Q: How does a small protein grip a site built mostly of β-strands, where backbone groups need hydrogen-bond partners and greasy side chains lie among charged ones? The target is a YncE family protein from Streptomyces decoyicus, possibly a single domain of it, and the binder is a 65-residue minibinder.

Target: MHRTYQEKQRVTVAGSSPAGLAVNERSGAAYATDLANDRIIEITPRARTPRLIPAGDGPLSIALSRDGRTAYAAGQADGALSLIDLRKGIVTKKVPTGAGALSVTTDPASGRALVANRTDATVTVVDELSHMRARHAAGPVKSREAFVPGLPCRHGACW

Starting binder: MKIAIIIGMEDLDDDRIKLLVRNPDGTLDELIGKKVESDDGVDKYKFEPNEKYDNDYVIFKVESV

Here is the predicted structure of the unmutated complex.
């Protein structure tokens, strides 16, 4: 990490083992992986104490979704990418990636996460929005057939 | 071993992805990967070695900001 030209604020978390860092440039919030403690550490400009958010095993690298609401934490130990809902402070999904997951970045154009897997020389592309694309699926909507057959529906859904 | 930073991506078709990478000397390259696994929004691409990036792969170091 080579972005600090001058110290603006020092925050100490006892027993932490920091490895990766990502910054939400809109809010100024910083997120550091804490490899030894299986968590990420959130530091906001006005907060007096950092927030400790559980993550996957041995997080080594971190990136943020374009809107800053999701953190992607990659760790070699579990070969997975953890998707972390930063508002709720929880891991919402763990995605298998590949052997030797080393780093993660977010592609700004598509918003997808790219995980570099060193051991097998692959890149895993994770599209968090795939669930959102499927949201048109017929949910538990109860309507008489006033309308929409066949279908996952009339305004996009179903039955 | 050469380390290139991914700075962009583009889907070429259903089975191929193009990565735009920046080399340590600042030059840009495009790498083509072929999909080897796919599972509901999670796609894995294998990148073949070539003369410029021998068998040691394009290893990505992500610098978080």

A: All structures and binding outcomes here are computed predictions, not measurements. Every residue mentioned with a number above 65 belongs to the target, and the rest to the binder.

At the start, the binder's fourth strand pairs with the target's backbone, Asp43 with Val125 and Tyr45 with Val123. From its fifth strand, Phe60 and Val62 reach the target's Ser103 and Thr105. Salt bridges join Asp11 to Arg112 and Lys44 to Asp120. Each step makes one or more swaps in the template, the best design so far.

Q: Does the M9Y+D43S variant hold onto the target as well as the starting binder?

A: Yes, it is predicted to hold even better, and it becomes the template. In the first strand, Met9 lies against the target's Asp107, Arg112, Leu114 and Val125. Tyr9 gives up Val125 but adds hydrogen bonds to Asp107, Ser110 and Arg112. A ring tipped with a hydroxyl plausibly suits this half-greasy, half-polar patch. Ser43 keeps the backbone bond to Val125. As the binder shifts, Phe47 pairs with Ala121 and Lys44 meets Thr97, while Ile6 leaves Leu114. Neither swap can be credited alone.

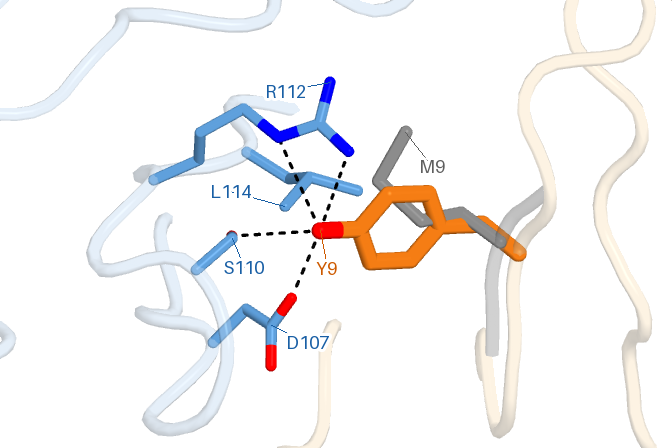
M9Y beside the target's Asp107, Ser110, Arg112 and Leu114, with the old side chain gray, the new one orange and target residues blue. These views use one predicted model apiece and draw its polar contacts as dashes; the description keeps to bonds found in a majority of the models.

Q: How does V62A+E63A compare with the template in affinity?

A: It falls far short in the prediction. Val62 rests on the target's Thr105, which Glu63, in the following loop, only grazes. Neither alanine keeps a steady contact, the binder moves, and Lys44 loses Thr97. Trimming both side chains may loosen this end of the binder.

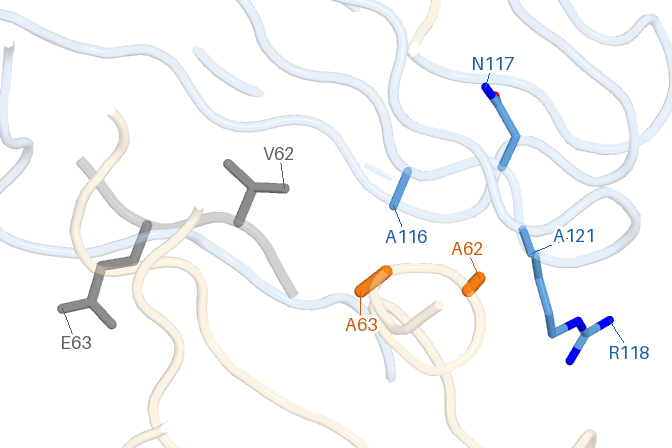
V62A+E63A with the target's Ala116, Asn117, Arg118 and Ala121.

Q: Is binding preserved, improved or reduced by F47I?

A: Improved, according to the model, so Ile47 joins Tyr9 and Ser43 in the template. This fourth-strand position keeps its backbone bond to the target's Ala121, and its side chain now meets Ala121 as well as Val123. The binder resettles, bringing Val62 against Ser103 and Val104, and Val65 against Thr105. Isoleucine favors strands and is smaller than phenylalanine, which may allow a closer fit.

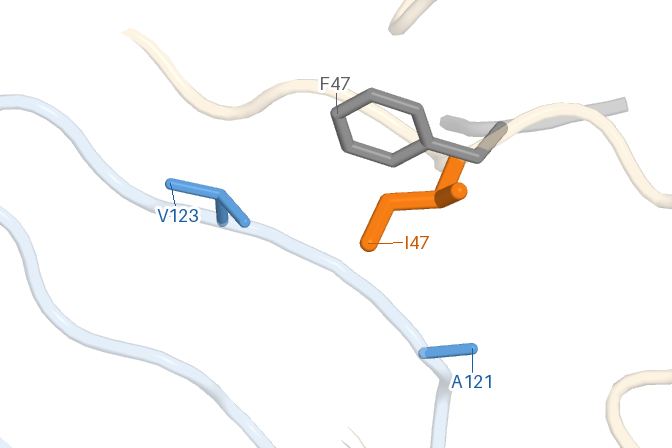
F47I with the target's Ala121 and Val123.

Q: What is the impact of K61I+V62A on binding strength?

A: Predicted strength decreases. In the template, Lys61 leans on the target's Leu102, while Val62 makes a backbone hydrogen bond to Ser103 and nestles among Ser103, Val104, Thr105, Leu114 and Ala116. In the variant, Ile61 takes over that bond and much of that surface, leaving Ala62 just brushing Thr105. Phe60 moves onto Leu102, and Val58 replaces Ile59 at Arg118. The fifth strand seems to slip by one residue into a less favorable arrangement.

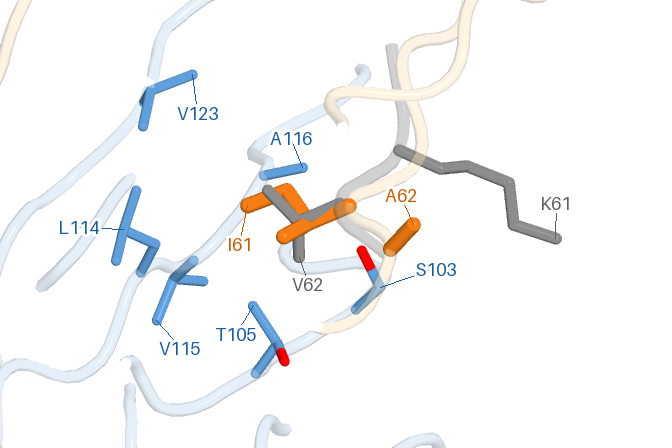
K61I+V62A with the target's Ser103, Thr105, Leu114, Val115, Ala116 and Val123.

Q: Would ordering K61I alone give me a better binder?

A: No, a worse one is expected. Ile61 loses the lysine's contact with the target's Leu102 and hardly reaches Ser103. In the shifted pose, Ser64 gains a backbone bond to Thr105, but Val62 loses Val104. A greasier side chain does not guarantee better packing, and branching near the backbone may fit poorly here.

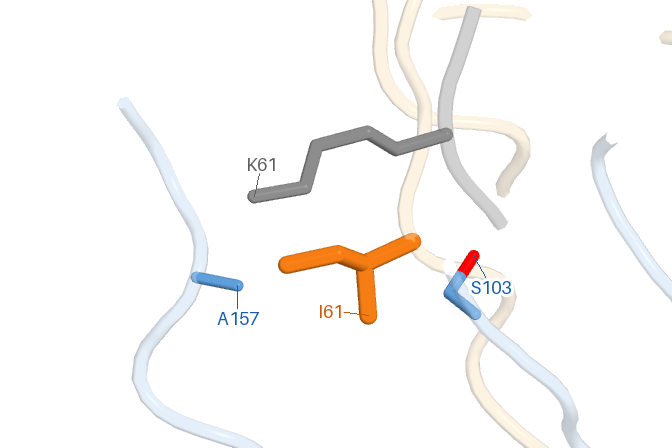
K61I with the target's Ser103 and Ala157.

Q: Does the E63A variant keep its hold on the target?

A: No, it is modelled to hold less well. Glu63 only skims the target's Thr105, and Ala63 has no stable contact. The binder also moves, and Val65 comes off Thr105. The glutamate may therefore matter indirectly, by positioning the tail of the chain.

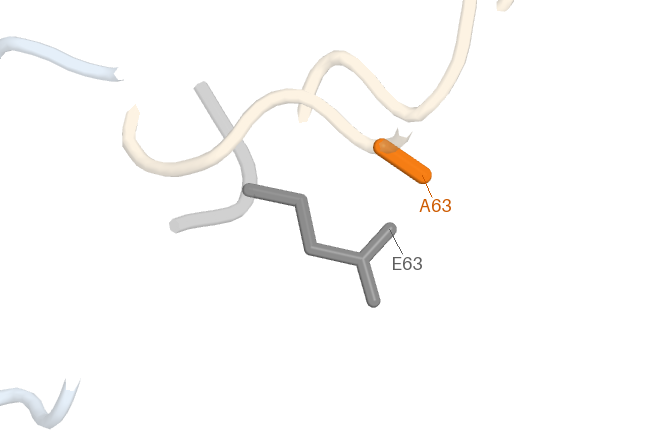
E63A, with no target residue near enough to draw.

Q: Where does K46E stand against the template in affinity?

A: Its computed affinity is lower. Lys46, in the fourth strand, hydrogen-bonds to the backbone of the target's Asp120 and lies against Thr122. Glu46 keeps only the Thr122 contact. Glutamate cannot donate that bond, and its negative charge is probably unwelcome near an aspartate. The fifth strand is disturbed too, with Ile59 leaving Arg118 and Val62 leaving Ser103.

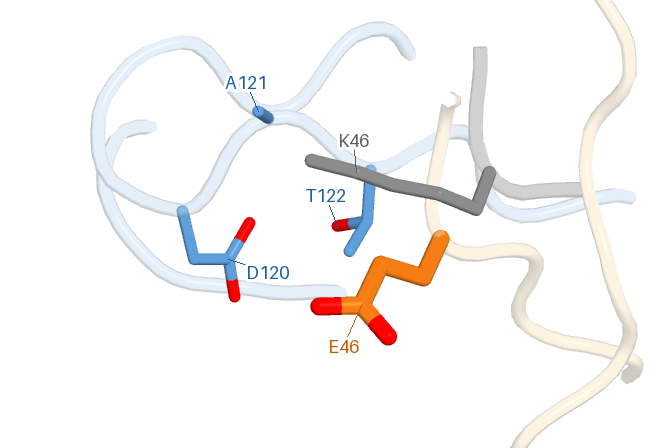
K46E with the target's Asp120, Ala121 and Thr122.

Q: Does E63S preserve, improve or reduce binding?

A: It reduces predicted binding. As with alanine, the faint contact with the target's Thr105 disappears, the pose changes, and Val65 lets go of Thr105. A small polar group is no substitute, so glutamate's length or charge may be what counts, though the contacts do not say which.

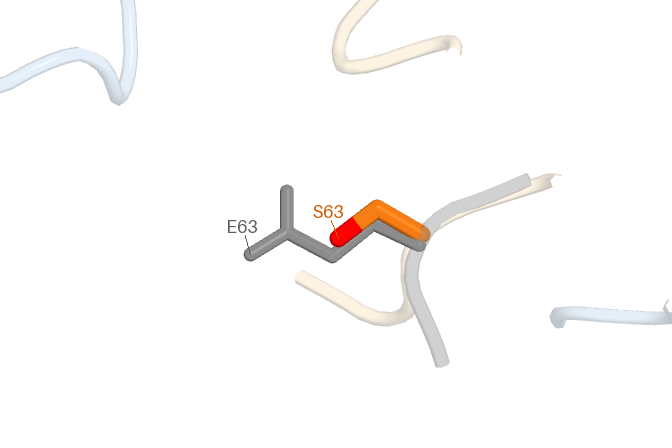
E63S, with no target residue within drawing range.

Q: What does V62A by itself do to binding strength?

A: Strength decreases in the model. Ala62 keeps neither the valine's backbone bond to the target's Ser103 nor its packing from Ser103 across to Leu114 and Ala116. Val65 also leaves Thr105 as the binder shifts. Valine's branched side chain appears to anchor the fifth strand in a way a lone methyl cannot.

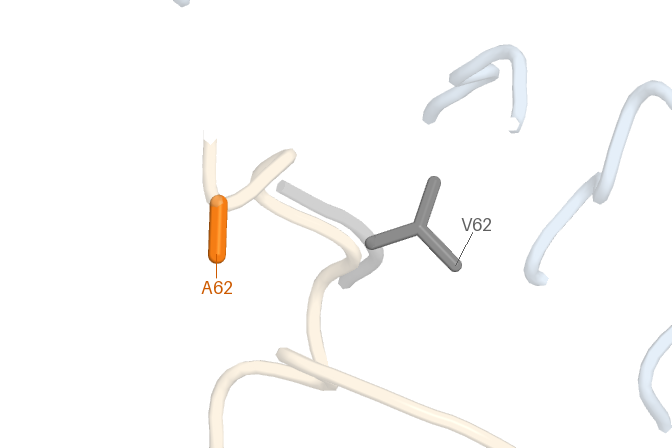
V62A, with no target residue close enough to show.

Q: Would V65A be a better binder to order?

A: No, it is predicted to be worse. Val65, the binder's C-terminal residue, sits on the target's Thr105, whereas Ala65 finds no lasting contact and the pose shifts. Even this small nonpolar contact seems to help secure the tail.

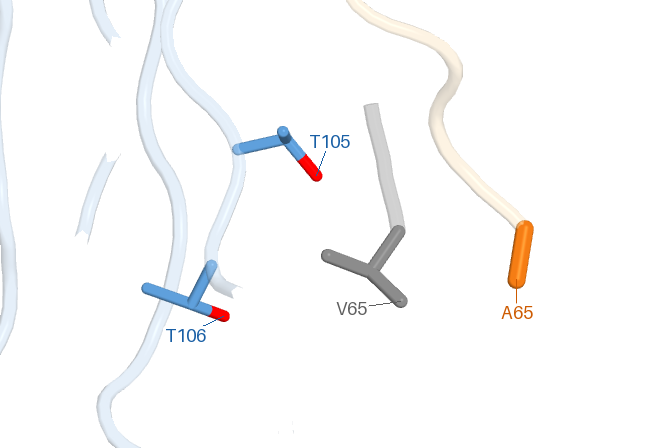
V65A with the target's Thr105 and Thr106.

Q: Does the F60L variant hold on as well as the template?

A: No, its predicted hold is weaker. By now Phe60 only brushes the target's Leu102, Ala116 and Ala121, and Leu60 is just as loose against Leu102 and Ser103. The larger changes are next door, where Val62 loses its packing on Ser103 and Val104, and Val58 displaces Ile59 at Arg118. The ring may serve mainly to keep its neighbors in place.

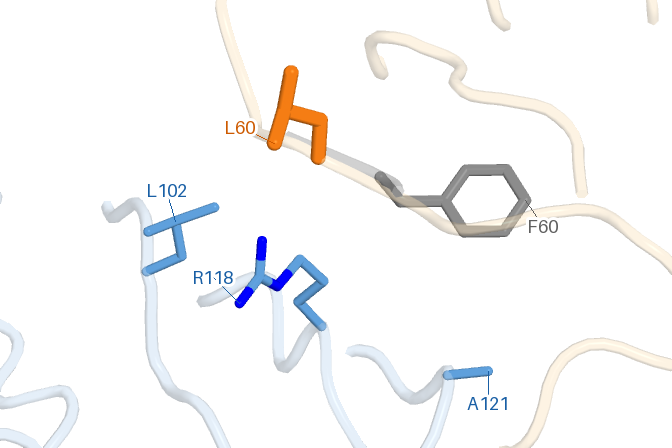
F60L with the target's Leu102, Arg118 and Ala121.

Q: How does E37I compare in affinity?

A: It closely matches the template in the prediction, and is not carried forward. Position 37 lies in the binder's third strand, and neither glutamate nor isoleucine makes steady contact with the target, which probably explains the indifference.

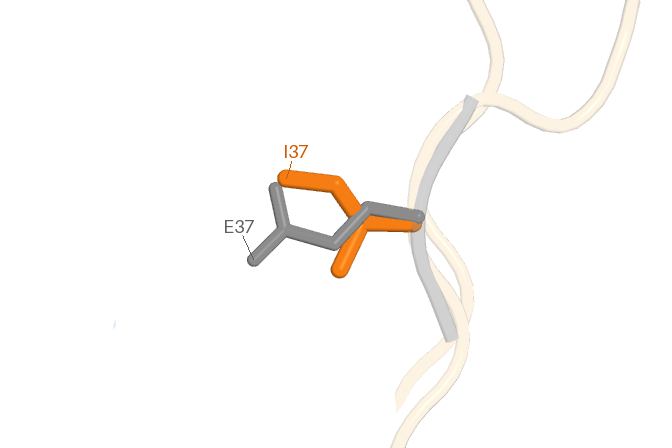
E37I, with no target residue near enough to appear.

Q: Is binding preserved, improved or reduced with K61I+V65A?

A: Reduced, by the model's estimate. This time Ile61 keeps the contact with the target's Leu102, but Ala65 only skims Thr105 and Thr106, and the binder moves. Each swap is also unfavorable alone, so the weakened tail contact need not be the whole cause.

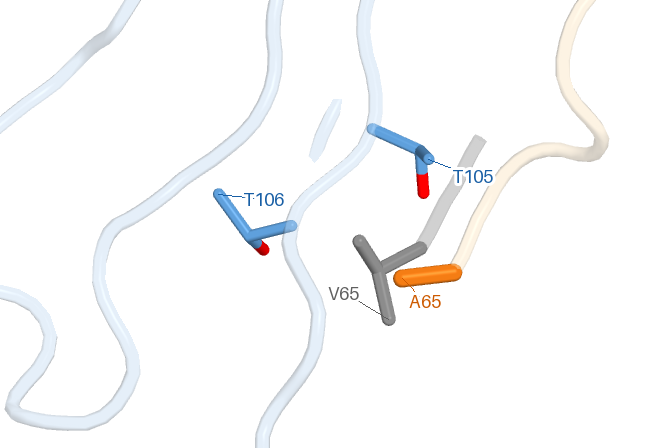
The V65A swap with the target's Thr105 and Thr106.

Q: How does V36W affect binding strength?

A: Computed strength falls. Val36, in the third strand, has no regular contact with the target, and Trp36 just reaches Thr122. In the altered pose, Lys44 loses both Thr122 and its salt bridge with Asp120, and Ile59 leaves Arg118. The bulky indole likely crowds the lysine out while offering little in return.

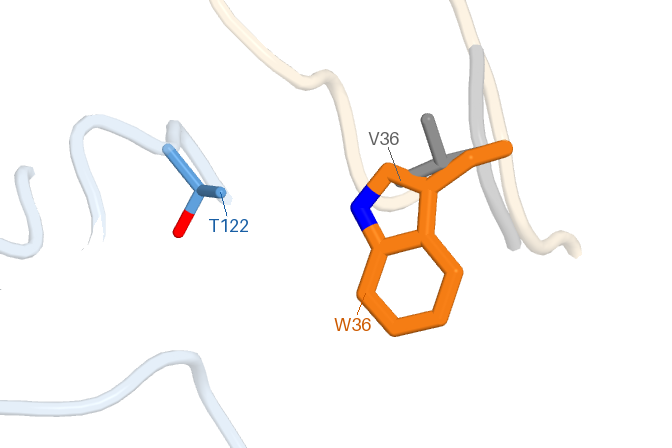
V36W with the target's Thr122.

Q: Would ordering K61I+S64P get me a better binder?

A: No, a far worse one is predicted. In the template, Lys61 meets the target's Leu102 and Ser64, in the tail, lightly touches Thr105. The variant has no reliable docked position, so its contacts cannot explain the result. Proline restricts the backbone and lacks an amide hydrogen, which could disrupt the tail, but it is not tested apart from K61I.

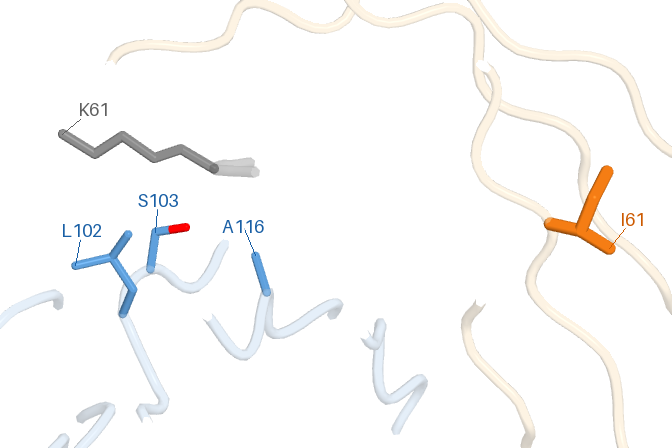
The K61I swap, laid onto the template's pose, with the target's Leu102, Ser103 and Ala116.

Q: Does the L20H+V62A variant hold onto the target as well as before?

A: No, it is expected to hold less well. Position 20, in the second strand, makes no steady target contact as leucine or histidine. Ala62 keeps the backbone bond to the target's Ser103, but its packing shrinks to Thr105. With the shift, Met1 reaches Arg118 and Val65 leaves Thr105. This fits the idea that position 62 needs side-chain bulk beyond its backbone bond, although His20 may contribute to the loss.

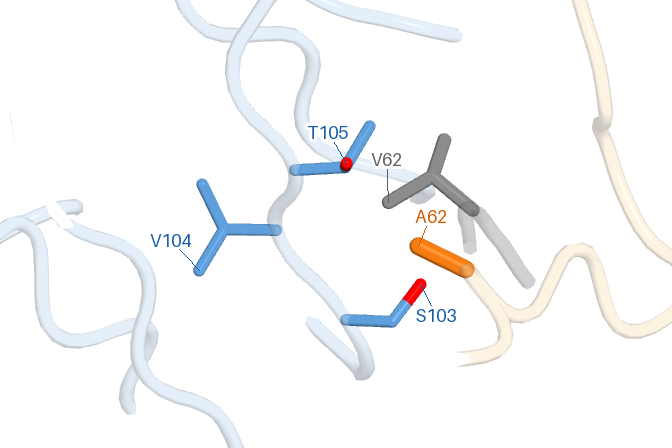
The V62A swap with the target's Ser103, Val104 and Thr105.

Q: Which design comes out best overall?

A: The template carrying M9Y+D43S+F47I. It is predicted to bind far better than the starting binder, with a confidently modelled interface.

Final binder: MKIAIIIGYEDLDDDRIKLLVRNPDGTLDELIGKKVESDDGVSKYKIEPNEKYDNDYVIFKVESV

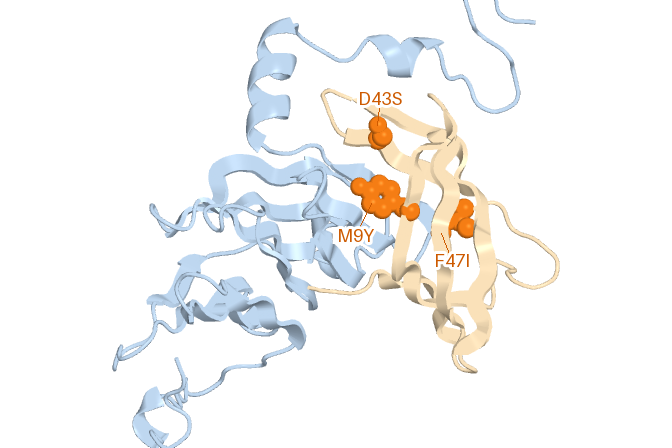
The whole final complex, with the target pale blue, the binder pale orange and the side chains that differ from the start as orange spheres.

Q: So what does this target want from a binder?

A: The predictions favor backbone pairing at the core, with binder residues 41, 43, 45 and 47 bonded to the target's Asp127, Val125, Val123 and Ala121. Along that stretch, Val42 covers Val95 and Val126, and position 47 does better with a compact, branched hydrophobe than with phenylalanine. Lysines at 44 and 46 suit the target's Asp120, and Asp11 complements Arg112. Tyr9 offers both packing and hydrogen bonding near Asp107, Ser110 and Leu114, though its benefit is seen only together with Ser43.

The other anchor is Val62, on the target's Ser103 to Thr105, Leu114 and Ala116, apparently supported by Phe60, Lys61, Glu63 and Val65. The predictions argue against shrinking residues 60, 62, 63 or 65, and against isoleucine at 61, especially with proline at 64. They also disfavor a negative charge at 46 and a bulky ring at 36.